This site asks a binder to cover a hydrophobic patch while accommodating the aspartates and lysines around its rim. The target is a PaaA-like N-terminal domain-containing protein from Rhizobium, and the binder is a nanobody, numbered sequentially along the chain shown. Structures and binding changes alike are computed from each variant's predicted interface, not measured.

Target: MHYFKPSLKRSHQVFVAGDGSIWIGKDSGKSKKIIQSPPPWVTGLVSKLDGEHTIPRILSELKSERYDLTKCDVQDFVSALAGCGLIEES

Starting nanobody: EVQLVESGGGLVQAGGSLGLSCSASGLRFSIYSFGWYRQAPGKQREFVARIDMFNETNYADTVKGRFTISRDNAKNTVYLQMNSLKPEDTAVYYCSSRLLFNPDYWGQGTLVTVSS

The predicted pose of the binder on its target:
Amino acid sequence: MHYFKPSLKRSHQVFVAGDGSIWIGKDSGKSKKIIQSPPPWVTGLVSKLDGEHTIPRILSELKSERYDLTKCDVQDFVSALAGCGLIEES
Amino acid sequence: EVQLVESGGGLVQAGGSLGLSCSASGLRFSIYSFGWYRQAPGKQREFVARIDMFNETNYADTVKGRFTISRDNAKNTVYLQMNSLKPEDTAVYYCSSRLLFNPDYWGQGTLVTVSS
């Protein structure tokens, strides 16, 4: 449990492309990271990384959207993004 | 339970090619980083290649230009294509998974022997 209300870094913008890929990049636009063919639960989760939702609330909202996820799944995704330097340090 | 199972090892002549696979289960494959490591008899395990969730890769200097790591999220599989093999590439190759704050997971390894 390393994040209370996880948030993507404010220096980065998120865009969901027409083909469903998720693009995460800095304001400069020179370096972008792309999630090709993300599972639908990844797309739903990324949109909730705004610093306003606790992990339990993120999980509850994703379950109401019928994703079969555990708390560990949400924590693991946040950890993956943090390991790539994309999560705001609290 | 998380399991990583390597396959594709074998005997190959120097200058040849070999493809390794690592099948992963028990984890949400698409968010993990994966790597290949190798250990020759009597030597320490060494890094070979790594791929993250964004398909960004890193290679040891000794394999750059000869080896290619890739992943297929639909098949929960990581690959290592090894070209221009040398006797020095002889080792047991291990697949590993990594996620920040989680323990690393390891396969049991697959033996690659490159004869001169």
């Amino acid at each position: 449990m390393h994040y209370f209300k996880p948030s993507l870094k404010r220096s980065h913008q998120v865009f969901v492309a027409g083909d469903g890929s998720i693009w995460i990049g800095k304001d400069s636009g020179k370096s972008k990271k792309i999630i090709q063919s993300p599972p639908p639960w990844v797309t739903g989760l990324v949109s909730k990384l705004d610093g306003e939702h606790t992990i339990p609330r993120i999980l509850s909202e994703l379950k109401s959207e019928r994703y079969d996820l555990t708390k560990c799944d949400v924590q693991d995704f946040v950890s993956a993004l943090a390991g790539c330097g994309l999560i705001e340090e609290s | 339970e998380v399991q990583l199972v390597e396959s594709g090892g074998g005997l190959v002549q120097a200058g040849g090619s070999l493809g390794l696979s690592c099948s992963a289960s028990g984890l949400r494959f698409s968010i993990y980083s994966f790597g290949w490591y190798r250990q020759a008899p009597g030597k320490q395990r060494e890094f070979v290649a790594r791929i993250d969730m964004f398909n960004e890769t890193n290679y040891a200097d000794t394999v750059k230009g000869r080896f290619t790591i890739s992943r297929d999220n639909a098949k929960n599989t990581v690959y290592l294509q090894m070209n221009s093999l040398k006797p020095e590439d002889t080792a047991v190759y291990y697949c590993s998974s990594r996620l920040l704050f989680n323990p690393d997971y390891w396969g049991q390894g697959t033996l690659v022997t490159v004869s001169s």

## Round 1: position 99

The first replacement is serine in place of Leu99, a CDR3 residue that rests against target Asp76, Ser79 and Ala80. The calculation strongly disfavors it, so the starting design remains the running best. The variant cannot be placed reliably on the target, probably because serine is too small and polar to cover this stretch of helix.

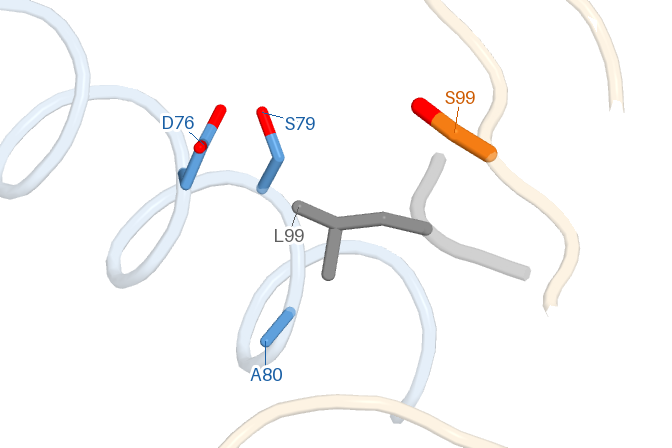
Serine (orange) in place of Leu99 (gray), laid onto the earlier pose, with target Asp76, Ser79 and Ala80 in blue. Each close-up shows one of several predicted models, with close polar atoms joined by dashes; only those that persist from model to model count as bonds in the text.

## Round 2: position 100

Next comes proline in place of Leu100 in CDR3. The leucine touches target Ser79, Ala82 and Gly83, and its backbone hydrogen bonds to Ser79. This is predicted to be helpful and becomes the running best.

Proline gives up that bond and sits against target Ser79 and Ala80. Elsewhere, binder Asn55 and Asn73 gain hydrogen bonds to target Gln36, and binder Phe101 reaches Ser79. The ring may restrain the loop in a shape that seats the whole nanobody better.

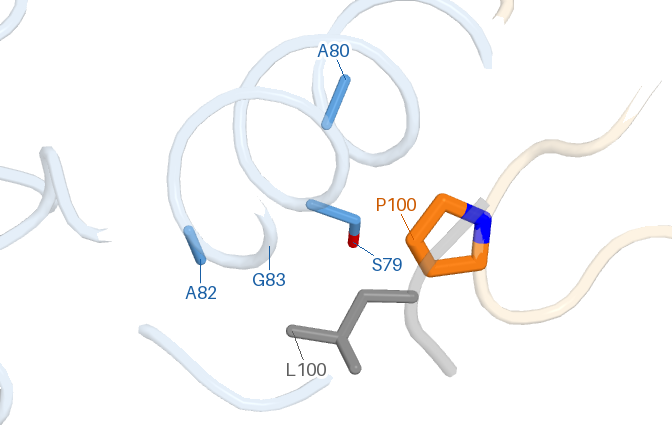
Proline in place of Leu100, beside target Ser79, Ala80, Ala82 and Gly83.

## Round 3: positions 28, 31 and 53

This round combines lysine in place of Arg28, threonine in place of Ile31 and arginine in place of Met53. In CDR1, Arg28 engages target Trp41, Asp68 and Asp73, while Ile31 touches Trp41, Asp76 and Phe77. In CDR2, Met53 lies against target Ile35 and Leu81.

The set is predicted to be very harmful and is dropped. The nanobody shifts to a different pose, with Arg53 forming a salt bridge to target Asp76 and neither new CDR1 residue holding a stable contact. A charge on the hydrophobic patch could explain the shift, but the three effects cannot be separated.

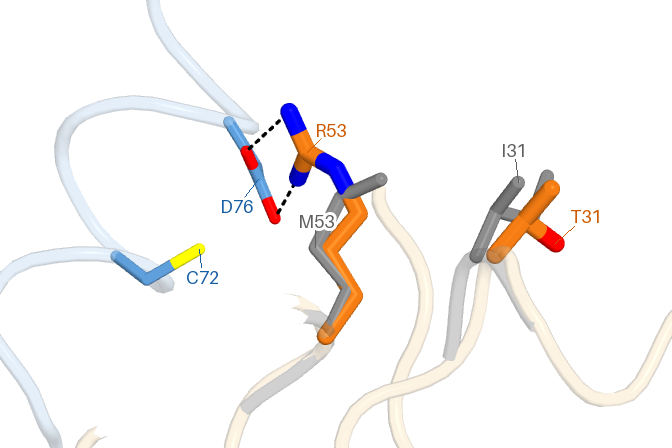
Arginine in place of Met53 and threonine in place of Ile31, with the old binder laid onto the new pose near target Cys72 and Asp76.

## Round 4: position 54

CDR2 receives leucine in place of Phe54, which contacts target Lys33, Ile34, Ile35, Cys84 and Leu86. The change is disfavored by the calculation, and phenylalanine stays for now.

Leucine keeps these neighbors except Ile34. Binder Asn55 moves its hydrogen bond from target Gln36 to the Ile34 backbone, while binder Met53 and Asn73 add contacts. The smaller side chain may fill the space less well in these surroundings.

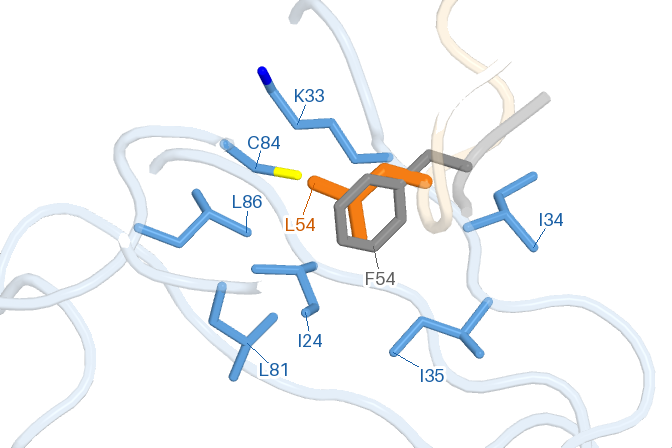
Leucine in place of Phe54, among target Lys33, Ile34, Ile35, Cys84 and Leu86.

## Round 5: position 31

Valine in place of Ile31 shortens the side chain lying against target Trp41, Asp76 and Phe77. Predicted to be harmful, it is not kept. Valine reaches only Phe77, although binder Met53 picks up target Ala80. It plausibly sacrifices reach without offering anything polar to the nearby aspartate.

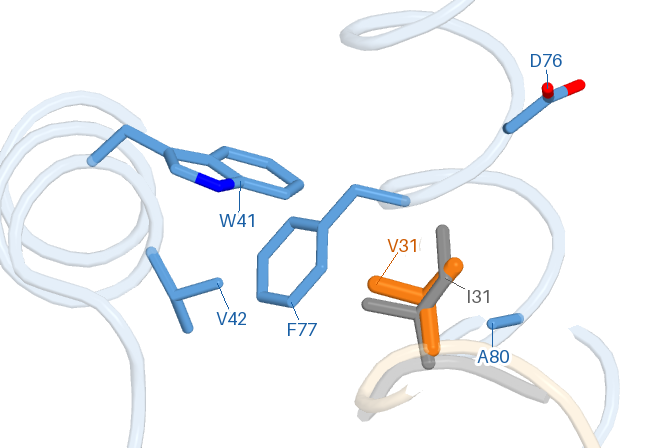
Valine in place of Ile31, near target Trp41, Asp76 and Phe77.

## Round 6: position 99

Here the variant has asparagine in place of Leu99, which now touches target Asp76 and Ala80. It is heavily disfavored by the calculation, and leucine stays. No dependable binding arrangement emerges. Asparagine is close to leucine in size, which suggests that nonpolar character matters here.

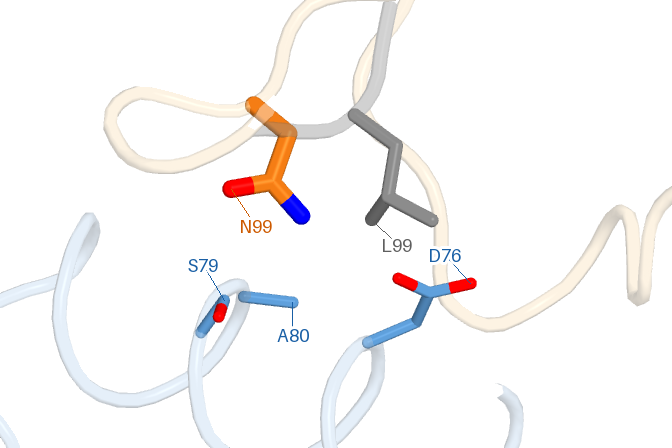
Asparagine in place of Leu99, by target Asp76, Ser79 and Ala80.

## Round 7: position 102

Arginine in place of Asn102 changes a CDR3 residue that hydrogen bonds to target Asp76. The calculation favors it, and it joins Pro100 in the running best. The hydrogen bond becomes a salt bridge to the same aspartate, so the gain probably comes from pairing opposite charges.

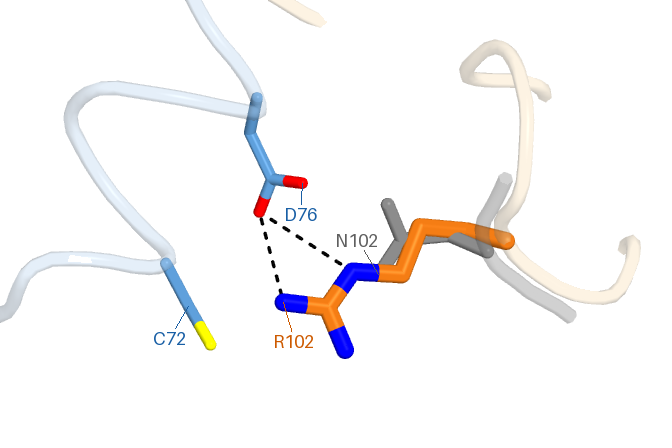
Arginine in place of Asn102, with target Cys72 and Asp76.

## Round 8: position 28

Lysine in place of Arg28 now appears alone. The arginine lies against target Trp41, hydrogen bonds to the Asp68 backbone and forms a salt bridge with Asp73. The replacement is predicted to be harmful, so arginine remains.

Lysine touches Trp41 and Asp73 but makes neither polar interaction. Charge alone seems insufficient: arginine's flat guanidinium group can donate hydrogen bonds across a wider span than lysine's single amino group.

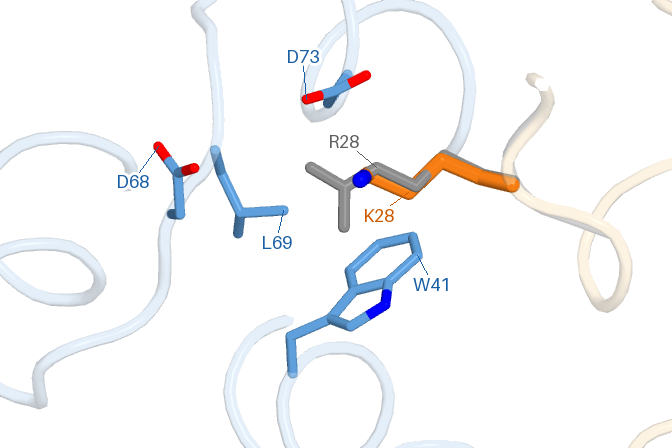
Lysine in place of Arg28, near target Trp41, Asp68 and Asp73.

## Round 9: position 100

This variant carries isoleucine in place of Pro100, whose neighbors are target Ser79 and Ala80. It is disfavored by the calculation, and proline is retained. Isoleucine touches only Ser79. Since leucine also trails proline, backbone shape probably matters more here than hydrophobic bulk.

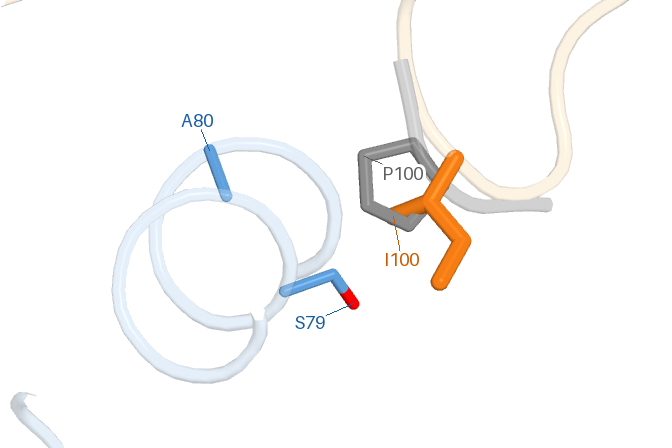
Isoleucine in place of Pro100, beside target Ser79 and Ala80.

## Round 10: positions 31, 101 and 102

The replacements are arginine in place of Ile31, tyrosine in place of Phe101 and lysine in place of Arg102. Ile31 contacts target Trp41, Asp76 and Phe77, Phe101 touches target Ser79, and Arg102 pairs with target Asp76.

Together they are predicted to be very harmful, and none is kept. The model finds no convincing complex. A long, charged residue crowding the aromatic surface at position 31 is a reasonable suspect, though this round does not isolate it.

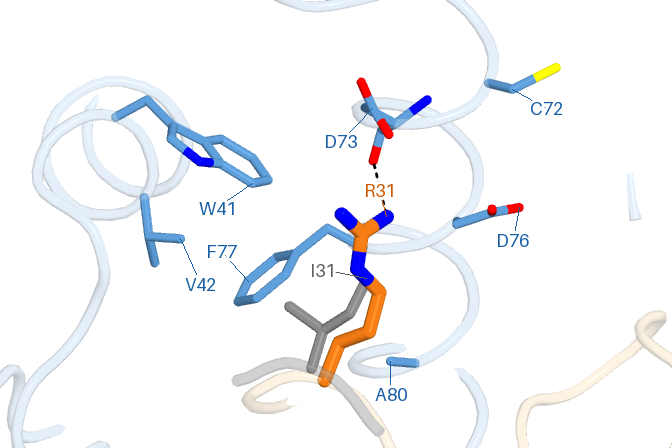
Arginine in place of Ile31, among target Trp41, Asp73, Asp76 and Phe77.

## Round 11: positions 30, 54 and 99

All three loops change, with lysine in place of Ser30, serine in place of Phe54 and isoleucine in place of Leu99. Ser30 touches target Pro39, Phe54 covers the patch around target Ile35 and Leu86, and Leu99 meets target Asp76 and Ala80.

The calculation strongly disfavors the combination, leaving the running best unchanged. The nanobody's placement becomes uncertain. Lost hydrophobic coverage at 54 and altered branching at 99 could both contribute, as could the new charge.

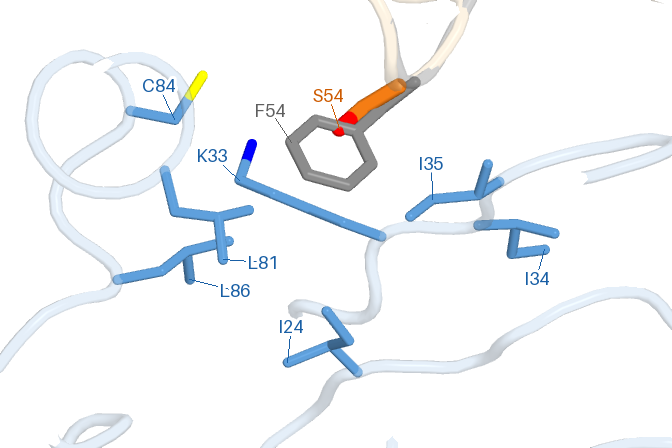
Serine in place of Phe54, laid onto the earlier pose by target Lys33, Ile35, Cys84 and Leu86.

## Round 12: position 28

Proline in place of Arg28 alters the residue linking target Trp41, Asp68 and Asp73. The predicted harm is large, and the variant is discarded. Only the Trp41 contact survives, as proline has no charge or hydrogen bond donor. Binder Ser30 and Ile31 also lose target Pro39 and Trp41 respectively, suggesting a wider disturbance of CDR1.

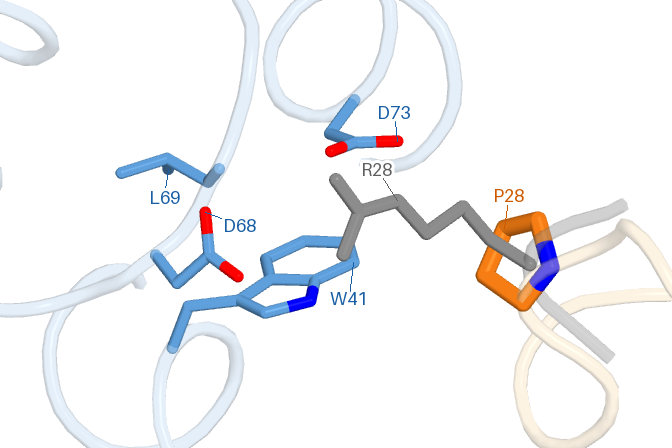
Proline in place of Arg28, with target Trp41, Asp68 and Asp73.

## Round 13: position 102

Next is tyrosine in place of Arg102, the salt bridge partner of target Asp76. This is sharply disfavored by the calculation, so arginine stays. Tyrosine lies against Asp76 and hydrogen bonds to it, but is neutral. Losing the charge is the likely cost, perhaps compounded by the rigid ring.

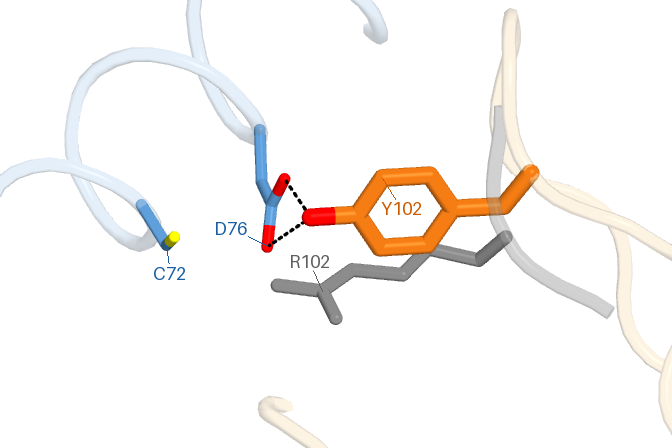
Tyrosine in place of Arg102, near target Cys72 and Asp76.

## Round 14: position 31

Threonine in place of Ile31 is now tested alone, at the contact with target Trp41, Asp76 and Phe77. It is predicted to be helpful and enters the running best.

Threonine keeps Asp76 and Phe77 but leaves Trp41. Binder Met53 trades target Ile35 for Ala80, which binder Pro100 stops touching. Threonine and valine are similar in size, so the hydroxyl may suit this acidic edge, although no hydrogen bond appears and valine was tested before Arg102 arrived. This replacement is also part of the disfavored set in round 3, showing how a combination can hide a useful change.

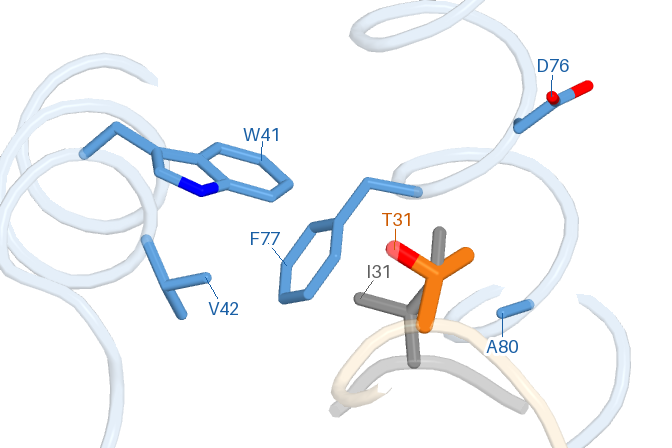
Threonine in place of Ile31, beside target Trp41, Asp76 and Phe77.

## Round 15: position 28

This round puts tyrosine in place of Arg28, which still engages target Trp41, Asp73 and the Asp68 backbone. The calculation strongly disfavors it, and arginine is kept. No trustworthy pose results. An aromatic ring might lie against tryptophan, but presumably cannot replace the charged hydrogen bonding network.

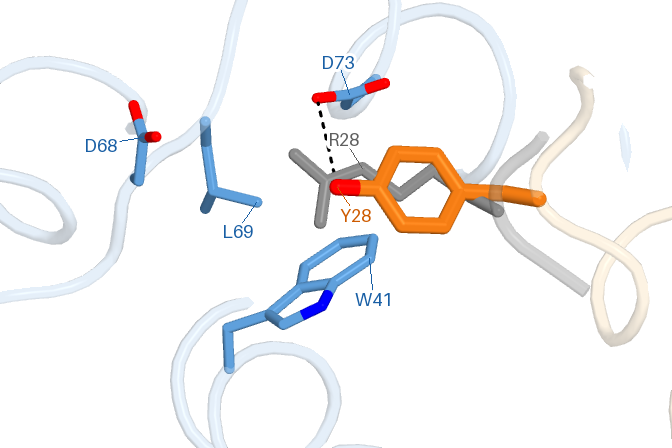
Tyrosine in place of Arg28, by target Trp41, Asp68 and Asp73.

## Round 16: position 102

Lysine in place of Arg102 revisits the salt bridge with target Asp76. It is predicted to be harmless but no real improvement, so the running best keeps arginine. Lysine preserves the bridge, though binder Phe101 loses target Ser79. Unlike position 28, this position appears to accept either positive side chain.

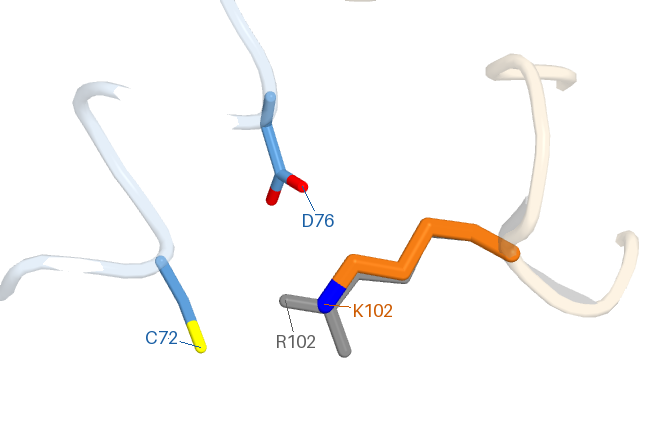
Lysine in place of Arg102, with target Cys72 and Asp76.

## Round 17: positions 53, 54 and 56

CDR2 receives leucine in place of Met53, leucine in place of Phe54 and glutamine in place of Glu56. Met53 touches target Phe77, Ala80 and Leu81. Phe54 covers target Lys33 through Ile35, Cys84 and Leu86, while Glu56 forms a salt bridge with target Lys33. The trio is favored by the calculation, and all three are carried forward.

Leu53 retains target Phe77 and Ala80. Leu54 exchanges packing against target Ile34 for a hydrogen bond between their backbones. Gln56 touches target Lys33 without a salt bridge, and binder Asp52 reaches target Cys84. Since Leu54 alone is disfavored in round 4, its effect may depend on its neighbors or be outweighed by them. The loop may settle better as a unit, but no single replacement can take credit.

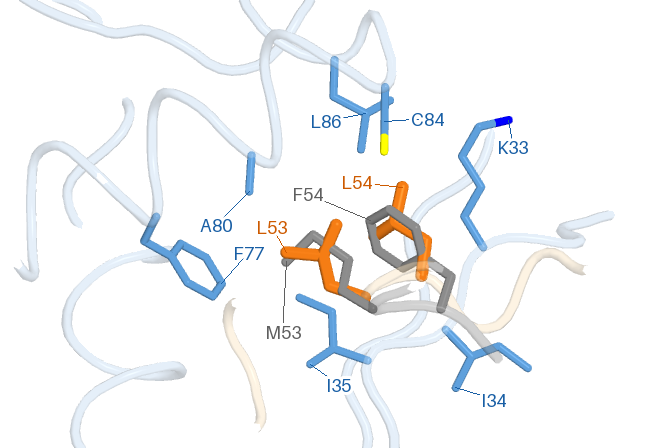
Leucines in place of Met53 and Phe54, among target Lys33, Ile34, Ile35, Phe77, Ala80 and Cys84.

## Round 18: position 54

Methionine in place of Leu54 changes the side chain against target Lys33, Ile35, Cys84 and Leu86. This is predicted to be harmful, and leucine stays. Methionine keeps the backbone bond and adds packing with target Ile24 and Ile34 while losing Cys84. These contacts do not readily explain the result, though ordering a more flexible chain may carry a cost.

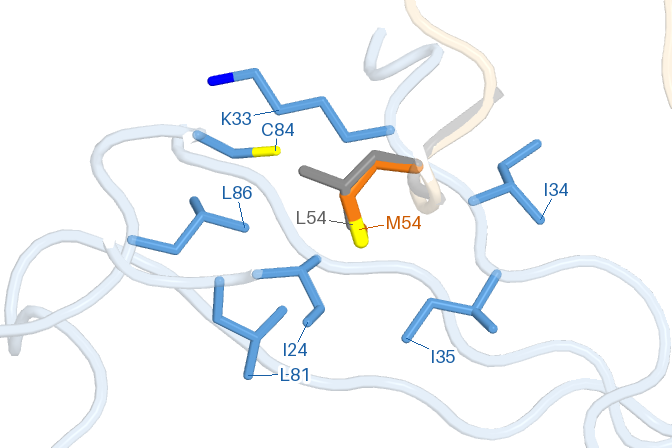
Methionine in place of Leu54, near target Ile24, Ile34, Ile35, Cys84 and Leu86.

## Round 19: position 99

Glutamate goes in place of Leu99, against target Asp76 and Ala80. The calculation disfavors it heavily, so the running best stands. There is no reliable pose to inspect, but a carboxylate here would probably repel Asp76 and be costly to bury.

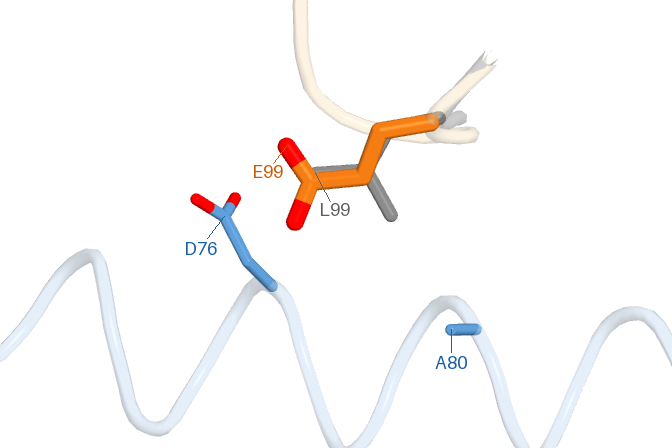
Glutamate in place of Leu99, beside target Asp76 and Ala80.

## The resulting design

The overall best is the round 17 design, with a confidently modelled interface and much better predicted binding than the start. It carries Thr31, Leu53, Leu54, Gln56, Pro100 and Arg102.

Final nanobody: EVQLVESGGGLVQAGGSLGLSCSASGLRFSTYSFGWYRQAPGKQREFVARIDLLNQTNYADTVKGRFTISRDNAKNTVYLQMNSLKPEDTAVYYCSSRLPFRPDYWGQGTLVTVSS

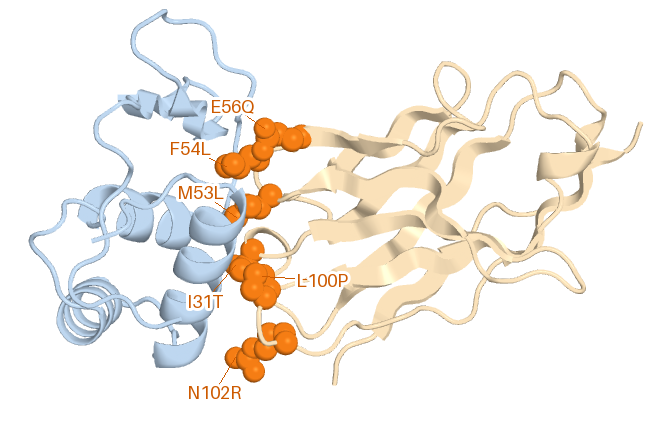
The final complex, with the target pale blue, the binder pale orange and side chains that differ from the start as orange spheres.

## What the target wants

The predictions favor a hydrophobic center supported by positive charges facing the target's aspartates. Binder position 28 wants arginine specifically, to span target Trp41, Asp68 and Asp73, whereas position 102 accepts arginine or lysine opposite target Asp76. Leucine is favored at 99 over target Ala80, with proline at 100 and threonine at 31 alongside. Positions 53 and 54 want nonpolar side chains, with two leucines favored when accompanied by Gln56.

The calculation argues against polar or acidic residues at 99, lysine, proline or tyrosine at 28, and a neutral residue at 102. Even conservative replacements, such as valine at 31 or methionine at 54, carry a predicted cost, so hydrophobicity alone appears insufficient without the matching shape.